# Side-chain substitutions in a minibinder against thioredoxin

The target was thioredoxin from Cyanobacteriota.

Target sequence: MVLSVNERTFRQEVLESSTPVLVDFWAPWCGLCRIIHPILRGFQSDWSDQVKLVRVNADENLKLATIYRIKSLPTLLFIEDGQVIQRLDGFQGREDLQIALKKLMLSSLPKSA

Starting binder sequence: PATPEDALGLFRLRLAQAGDGDEEEFKRFVKRQLRNVAGSDSEELLQLFLENANSEKEKELVRQAYEEYKAEQ

Modelled complex:
Amino acid sequence: MVLSVNERTFRQEVLESSTPVLVDFWAPWCGLCRIIHPILRGFQSDWSDQVKLVRVNADENLKLATIYRIKSLPTLLFIEDGQVIQRLDGFQGREDLQIALKKLMLSSLPKSA
Amino acid sequence: PATPEDALGLFRLRLAQAGDGDEEEFKRFVKRQLRNVAGSDSEELLQLFLENANSEKEKELVRQAYEEYKAEQ
């Protein structure tokens, strides 16, 4: 289950999280967002103890989309200790996302490397 | 409520990714943005959308969505 976050809950659920957060900016009219959601849910299942996945509907959270300068959808922000550590955007499809997620987890898990 | 500038930002993003959207979904999107701003800002938002639409077809759809929004108020 992927937690939906909005402007009222973003600070508590994302910025103040003690676990790194992967934030999925999406919208109902975004076809590629629909295609990648199953991959993100699988990623959440695989990594739930080490990263928190949340979703933000950009169509309903305009200020957040503006603050984080969202220029394409989907955009994933990897946030740790309230700071954007990586931005993953410009996806062409599933393979781009899977490669980006693999690289993200290798770089963000220094104790296992 | 959202500001007209915030809504314009999302409108531009929607247009940039509009390659496979249908006309009814686009009108629903426009109506959602009109509901997201204060009622006193809706005419300003309409004008901003018209100024930033890329085609006459998009402008016509924006106008239709505004008329539908007003009828629903």

All structures and binding outcomes described here were predicted by computation, and none came from an assay.

## Trial 1: L13A + R14E

The starting design served as the first baseline. In its first helix, Leu13 packed against the target's Trp29, Lys71, Ser72 and Leu73, while Arg14 lay against Trp29. With L13A + R14E, predicted binding went down.

The variant had no reliable bound pose, so its contacts could not be read. Alanine probably left a gap, and glutamate may have suited the tryptophan ring poorly, but the two effects were not separable.

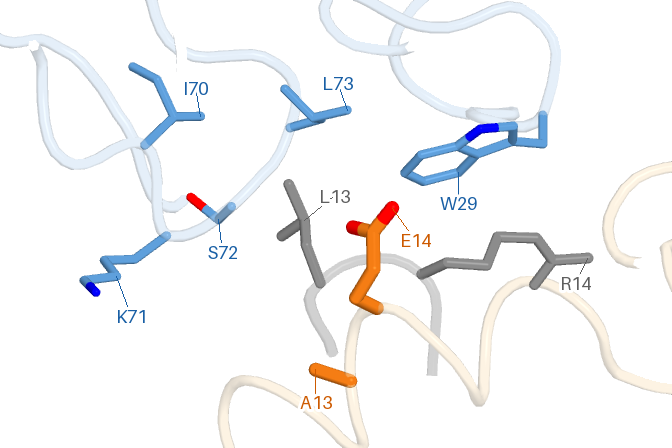
L13A + R14E overlaid on the baseline pose near target Trp29 and Ile70 to Leu73, with old side chains gray, new ones orange and target residues blue. The close-ups each come from a single predicted structure, whose polar contacts are dashed; a bond that most other predictions lack is treated as absent in the text.

## Trial 2: F29G

The binder's Phe29, in the second helix, rested against the target's Trp29 and Asp59. After F29G, the modelled interface was plausibly less stable.

No convincing pose emerged. Glycine removed the whole side chain and tends to destabilize helices, so the cost could have come from lost packing, a looser helix or both.

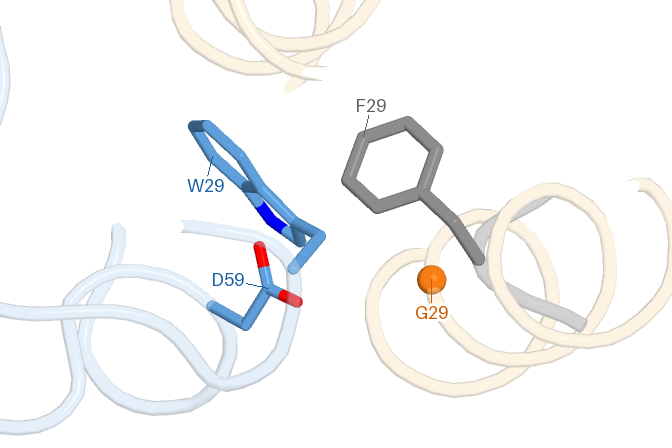
F29G beside target Trp29 and Asp59.

## Trial 3: L13F + R14L

This trial changed the binder's Leu13, which touched target Trp29 and Lys71 to Leu73, and Arg14, which touched Trp29. What followed from L13F + R14L was a predicted impairment of binding.

The variant could not be placed with confidence. Both new residues were hydrophobic, which suggested that shape mattered as well as nonpolar character. Phenylalanine may have been too bulky, or leucine a poor partner for Trp29.

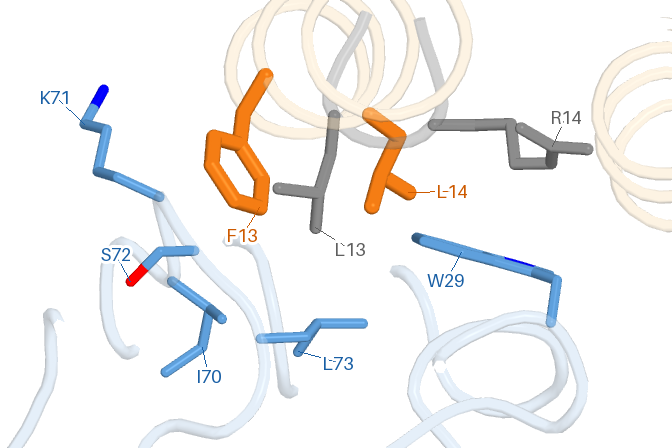
L13F + R14L with target Trp29 and Ile70 to Leu73.

## Trial 4: L10F + L13G + Q33P + N36D

In the first helix, Leu10 packed on target Trp29, Ala58, Asp59 and Leu62, and Leu13 on Trp29 and Lys71 to Leu73. In the second, Gln33 hydrogen-bonded to the target's Asp59, and Asn36 to that residue's backbone. Judged against the baseline, the four substitutions diminished predicted binding.

There was no dependable pose and no way to single out a cause. Glycine and proline could each have disturbed a helix, phenylalanine could have crowded its site, and the new aspartate could have repelled Asp59.

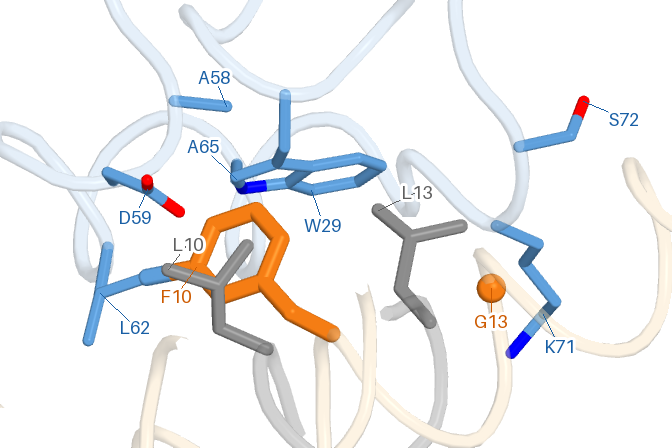
L10F + L13G among target Trp29, Ala58, Asp59, Leu62, Lys71 and Ser72.

## Trial 5: D6L + A7Y + F29V + R32H

The binder's Asp6 lay against target Leu62, which Ala7 only grazed. Across in the second helix, Phe29 touched target Trp29 and Asp59, and Arg32 formed a salt bridge with Asp59. D6L + A7Y + F29V + R32H weakened predicted binding.

The bound arrangement was uncertain. Histidine, short and mostly uncharged at neutral pH, was unlikely to keep the salt bridge, although any of the other three substitutions could also have contributed.

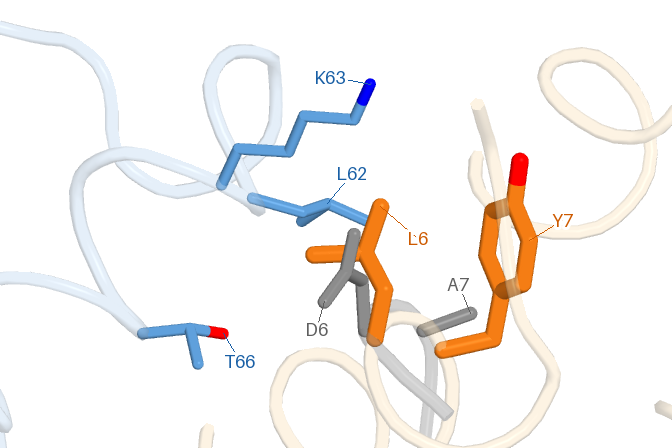
D6L + A7Y overlaid on the baseline pose near target Leu62, Lys63 and Thr66.

## Trial 6: D6K

Here Asp6, the first-helix residue touching target Leu62, had its charge reversed. D6K gave a worse binder in the prediction.

No trustworthy pose was found. The target's next residue is Lys63, so a lysine at binder position 6 may have brought two positive charges together.

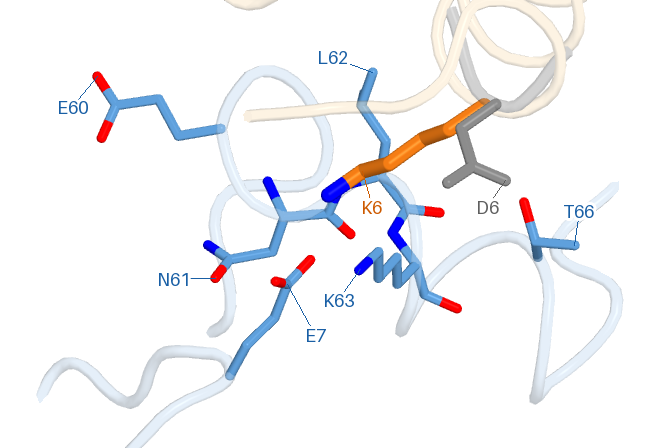
D6K overlaid on the baseline pose near target Glu60, Leu62, Lys63 and Thr66.

## Trial 7: L10I + R14Y

The binder's Leu10 sat among target Trp29, Ala58, Asp59 and Leu62, and Arg14, one helical turn along, leaned on Trp29. The call for L10I + R14Y was that predicted binding went sharply up, and this variant became the baseline.

Ile10 and Tyr14 kept the same partners as their predecessors, and the binder's Ala18 gained a contact with Trp29. An aromatic ring plausibly made a broader nonpolar partner for the tryptophan, and isoleucine may have fitted its hollow more closely. Neither substitution was tested alone.

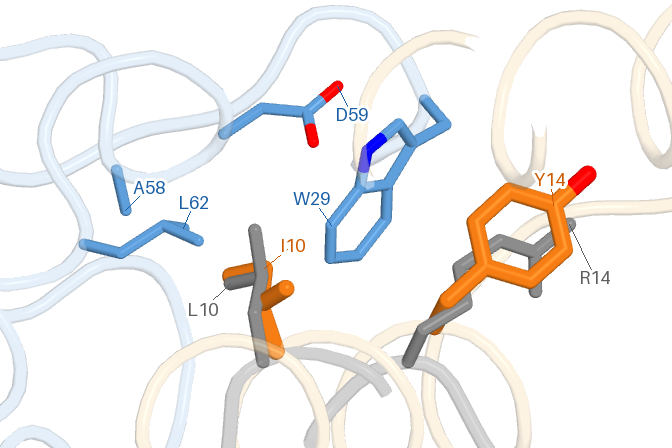
L10I + R14Y with target Trp29, Ala58, Asp59 and Leu62.

## Trial 8: Y14I + R32V

The binder's Tyr14 packed on target Trp29, while Arg32 touched Asp59 and paired with its charge. After Y14I + R32V, the modelled interface was plausibly much less stable.

A credible pose was no longer obtained. The variant lacked both the ring at position 14 and the positive charge at position 32, and either loss might have been decisive.

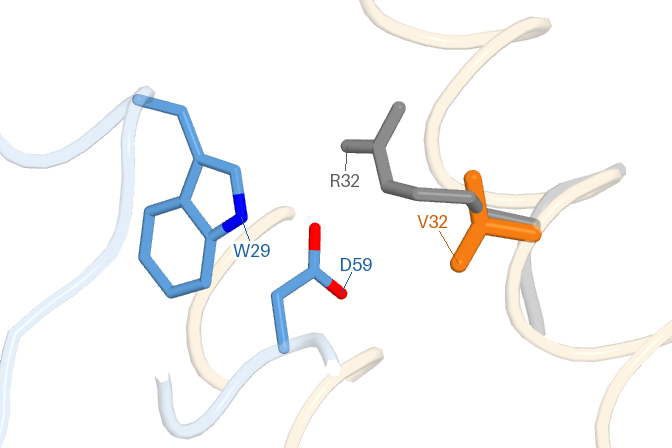
R32V overlaid on the baseline pose near target Trp29 and Asp59.

## Trial 9: L13I

The binder's Leu13, still against target Trp29, Lys71, Ser72 and Leu73, was exchanged for its isomer. What followed from L13I was a large enhancement of predicted binding, and the substitution was carried forward.

Ile13 kept all those partners and added the target's Ile70, although Ile10 lost touch with Asp59. Isoleucine has the same volume as leucine but branches closer to the backbone. Since nothing else was substituted, the gain probably reflected a better match of shape to this target loop.

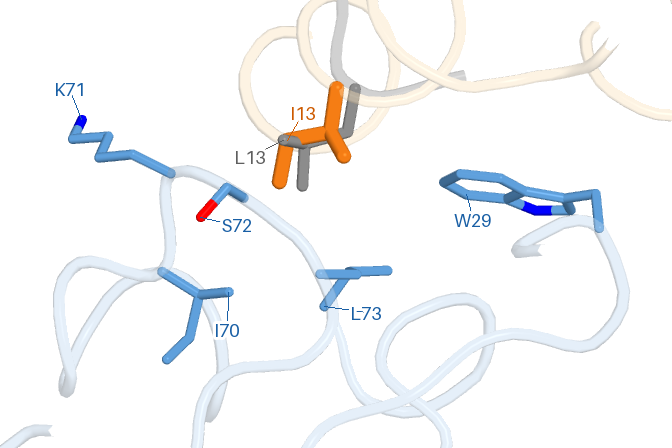
L13I with target Trp29 and Ile70 to Leu73.

## Trial 10: I10M + I13Y

The binder's Ile10 now touched target Trp29, Ala58 and Leu62, and Ile13 touched Trp29 and Ile70 to Leu73. Relative to the baseline, I10M + I13Y greatly diminished predicted binding.

The variant had no well-defined pose. As in trial 3, a ring at position 13 may have overfilled the site, though the longer, more flexible methionine could also have packed poorly.

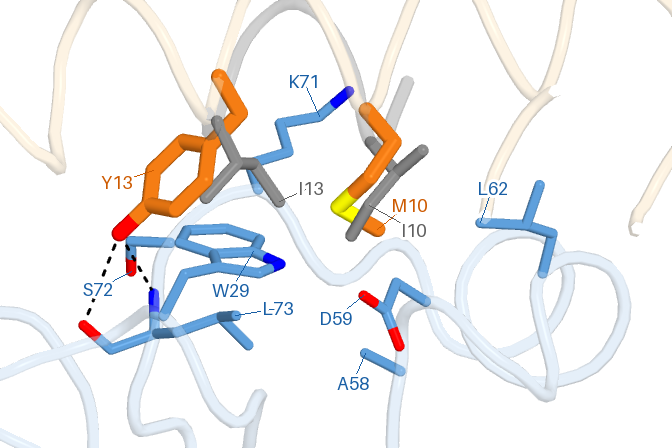
I10M + I13Y among target Trp29, Ala58, Leu62 and Lys71 to Leu73.

## Trial 11: N36Q

In the second helix, Asn36 hydrogen-bonded to the backbone of target Asp59 and also touched Leu62. N36Q improved predicted binding and joined the baseline.

Gln36 made the same interactions, and Ile10 regained its contact with Asp59. The extra methylene may have let the amide reach the backbone with less strain, but the contacts alone did not establish why it helped.

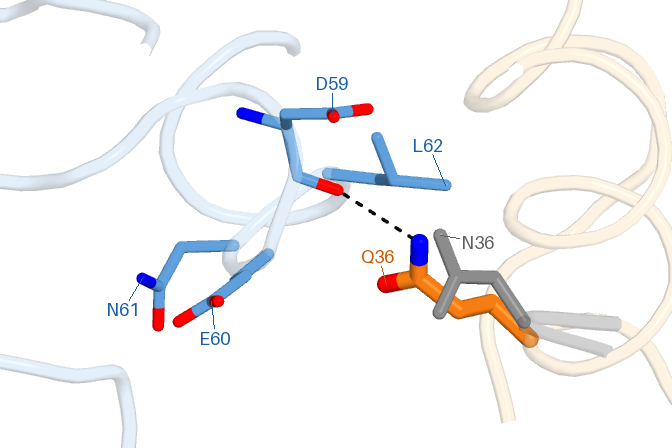
N36Q beside target Asp59 to Leu62.

## Trial 12: I10K + Q17F + F29N + R32H

The binder's Ile10 packed on target Trp29, Ala58, Asp59 and Leu62. Gln17 touched Ser72 and hydrogen-bonded to the Leu73 backbone, Phe29 lay against Trp29 and Asp59, and Arg32 held its salt bridge to Asp59. Together, the four substitutions gave a far worse binder by prediction.

No pose could be trusted. Lysine put a charge at a largely nonpolar site, phenylalanine could not replace the glutamine's hydrogen bond, asparagine removed a ring, and histidine probably gave up the salt bridge. Their separate costs remained unknown.

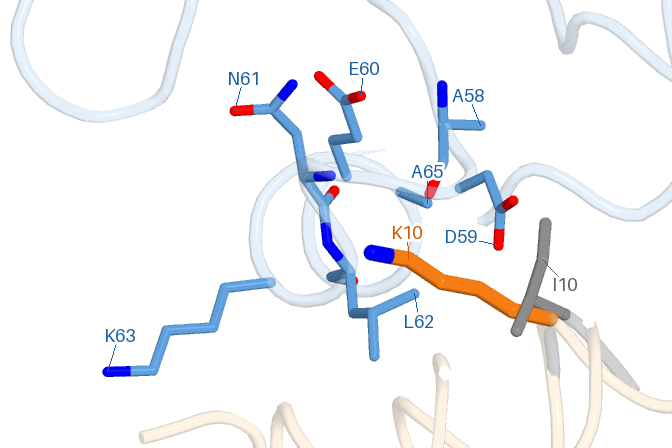
I10K overlaid on the baseline pose near target Ala58, Asp59, Leu62 and Ala65.

## Trial 13: D6E + Y14F + G19P + Q33K

In the baseline, the binder's Asp6 touched target Leu62 and Lys63 and hydrogen-bonded to Thr66. Tyr14 packed on Trp29, the loop residue Gly19 had no consistent target partner, and Gln33 hydrogen-bonded to Asp59. With D6E + Y14F + G19P + Q33K, predicted binding went up, and all four were kept.

Glu6 formed a salt bridge with Lys63 and packed on it and Thr66, giving up the Leu62 contact and the Thr66 hydrogen bond. Lys33 made a salt bridge with Asp59, hydrogen-bonded to its backbone and touched Leu62. Phe14 stayed on Trp29, Pro19 just brushed it, and Ile10 again lost Asp59. The new charge pairs offered a plausible explanation, though neither was isolated.

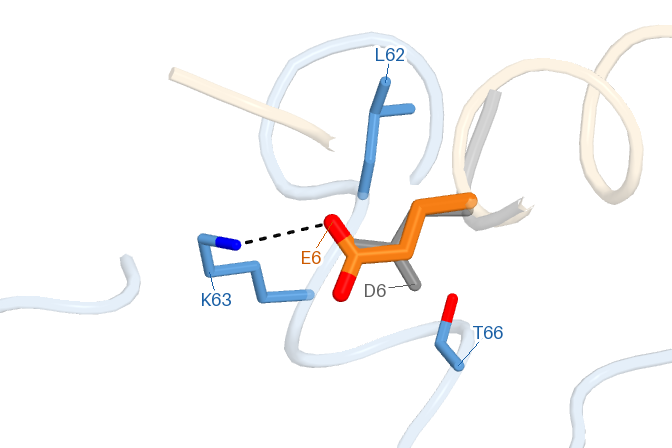
D6E with target Leu62, Lys63 and Thr66.

## Trial 14: F14Y

This trial restored the hydroxyl group to the binder's Phe14, which lay against target Trp29. After F14Y, the modelled interface was plausibly about as stable as before, and the baseline kept phenylalanine.

Tyr14 packed on the same tryptophan. The hydroxyl seemed to matter little, which suggested that the previous gain came from among the other three substitutions.

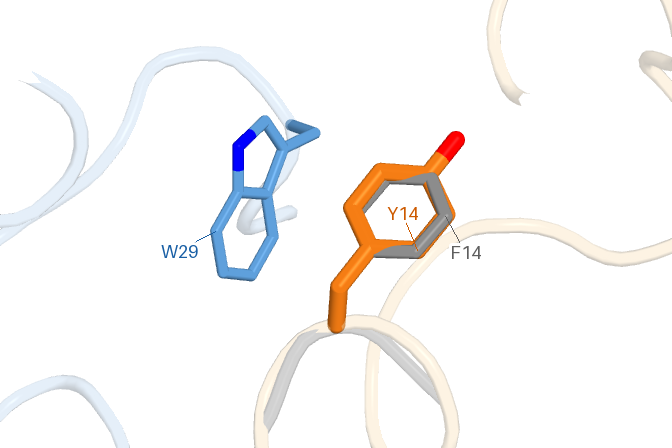
F14Y beside target Trp29.

## Trial 15: I13L + Q17Y + E25L + K33Q

The binder's Ile13 touched target Trp29 and Ile70 to Leu73, and Gln17 packed on Leu73 and hydrogen-bonded to its backbone. In the second helix, Glu25 skimmed Trp29, while Lys33 bonded to both the side chain and backbone of Asp59 and touched Leu62. What followed from the four substitutions was impaired binding in the prediction.

Leu13 lost Trp29 and Ile70. Tyr17 packed on Ser72 and Leu73 without the hydrogen bond, and Leu25 remained marginal. Gln33 hydrogen-bonded to Asp59 but lacked the salt bridge and the Leu62 contact. Ile10 recovered Asp59, apparently too little to compensate. The result agreed with trial 9's preference for isoleucine, although the lost polar interactions could also have counted.

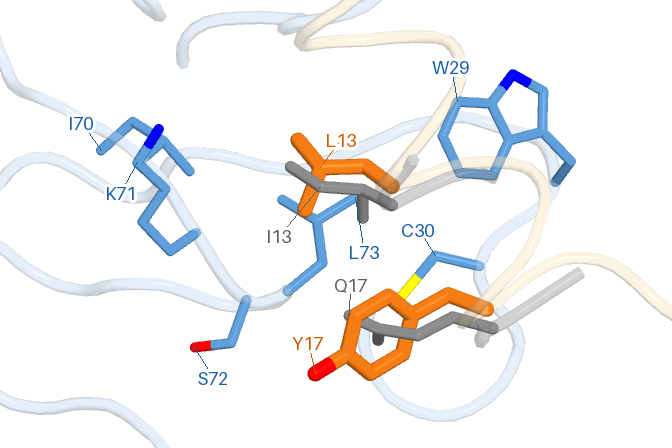
I13L + Q17Y with target Trp29, Cys30 and Ile70 to Leu73.

## Trial 16: F29H

The binder's Phe29 still packed against the target's Trp29 and Asp59. Judged against the baseline, F29H conferred essentially no change in predicted binding, so phenylalanine stayed.

His29 kept the contact with Trp29 but not with Asp59. Set beside the glycine of trial 2, this suggested that a ring next to the tryptophan was useful and that a smaller, more polar one sufficed.

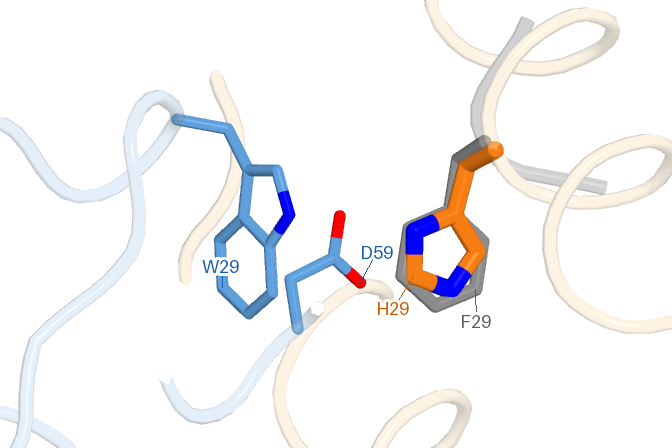
F29H beside target Trp29 and Asp59.

## The best design and what the target wanted

The best design came from trial 13 and carried D6E + L10I + L13I + R14F + G19P + Q33K + N36Q. It was predicted to bind far better than the starting design, with a confidently modelled interface.

Final binder sequence: PATPEEALGIFRIFLAQAPDGDEEEFKRFVKRKLRQVAGSDSEELLQLFLENANSEKEKELVRQAYEEYKAEQ

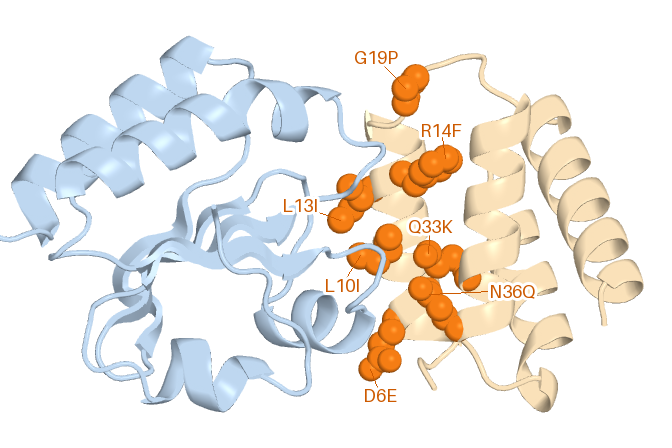
The whole final complex, with the target pale blue, the binder pale orange and side chains that differ from the start as orange spheres.

The predictions favored a closely fitted nonpolar cluster around the target's Trp29. It consisted of isoleucine at binder positions 10 and 13, phenylalanine or tyrosine at 14, and phenylalanine or histidine at 29. The clearest single preference was for Ile13, which also reached the target's loop from Ile70 to Leu73.

Around this cluster, they favored complementary polar groups. The binder's Arg32 and Lys33 paired with target Asp59, and Glu6 with Lys63. Glutamines at binder positions 17 and 36 hydrogen-bonded to the backbones of Leu73 and Asp59, respectively.

The predictions argued against lysine at binder position 6 and glycine at 29. They also disfavored variants with tiny or aromatic residues at 13, phenylalanine, methionine or lysine at 10, or no arginine at 32, although those substitutions were only tried in combination with others.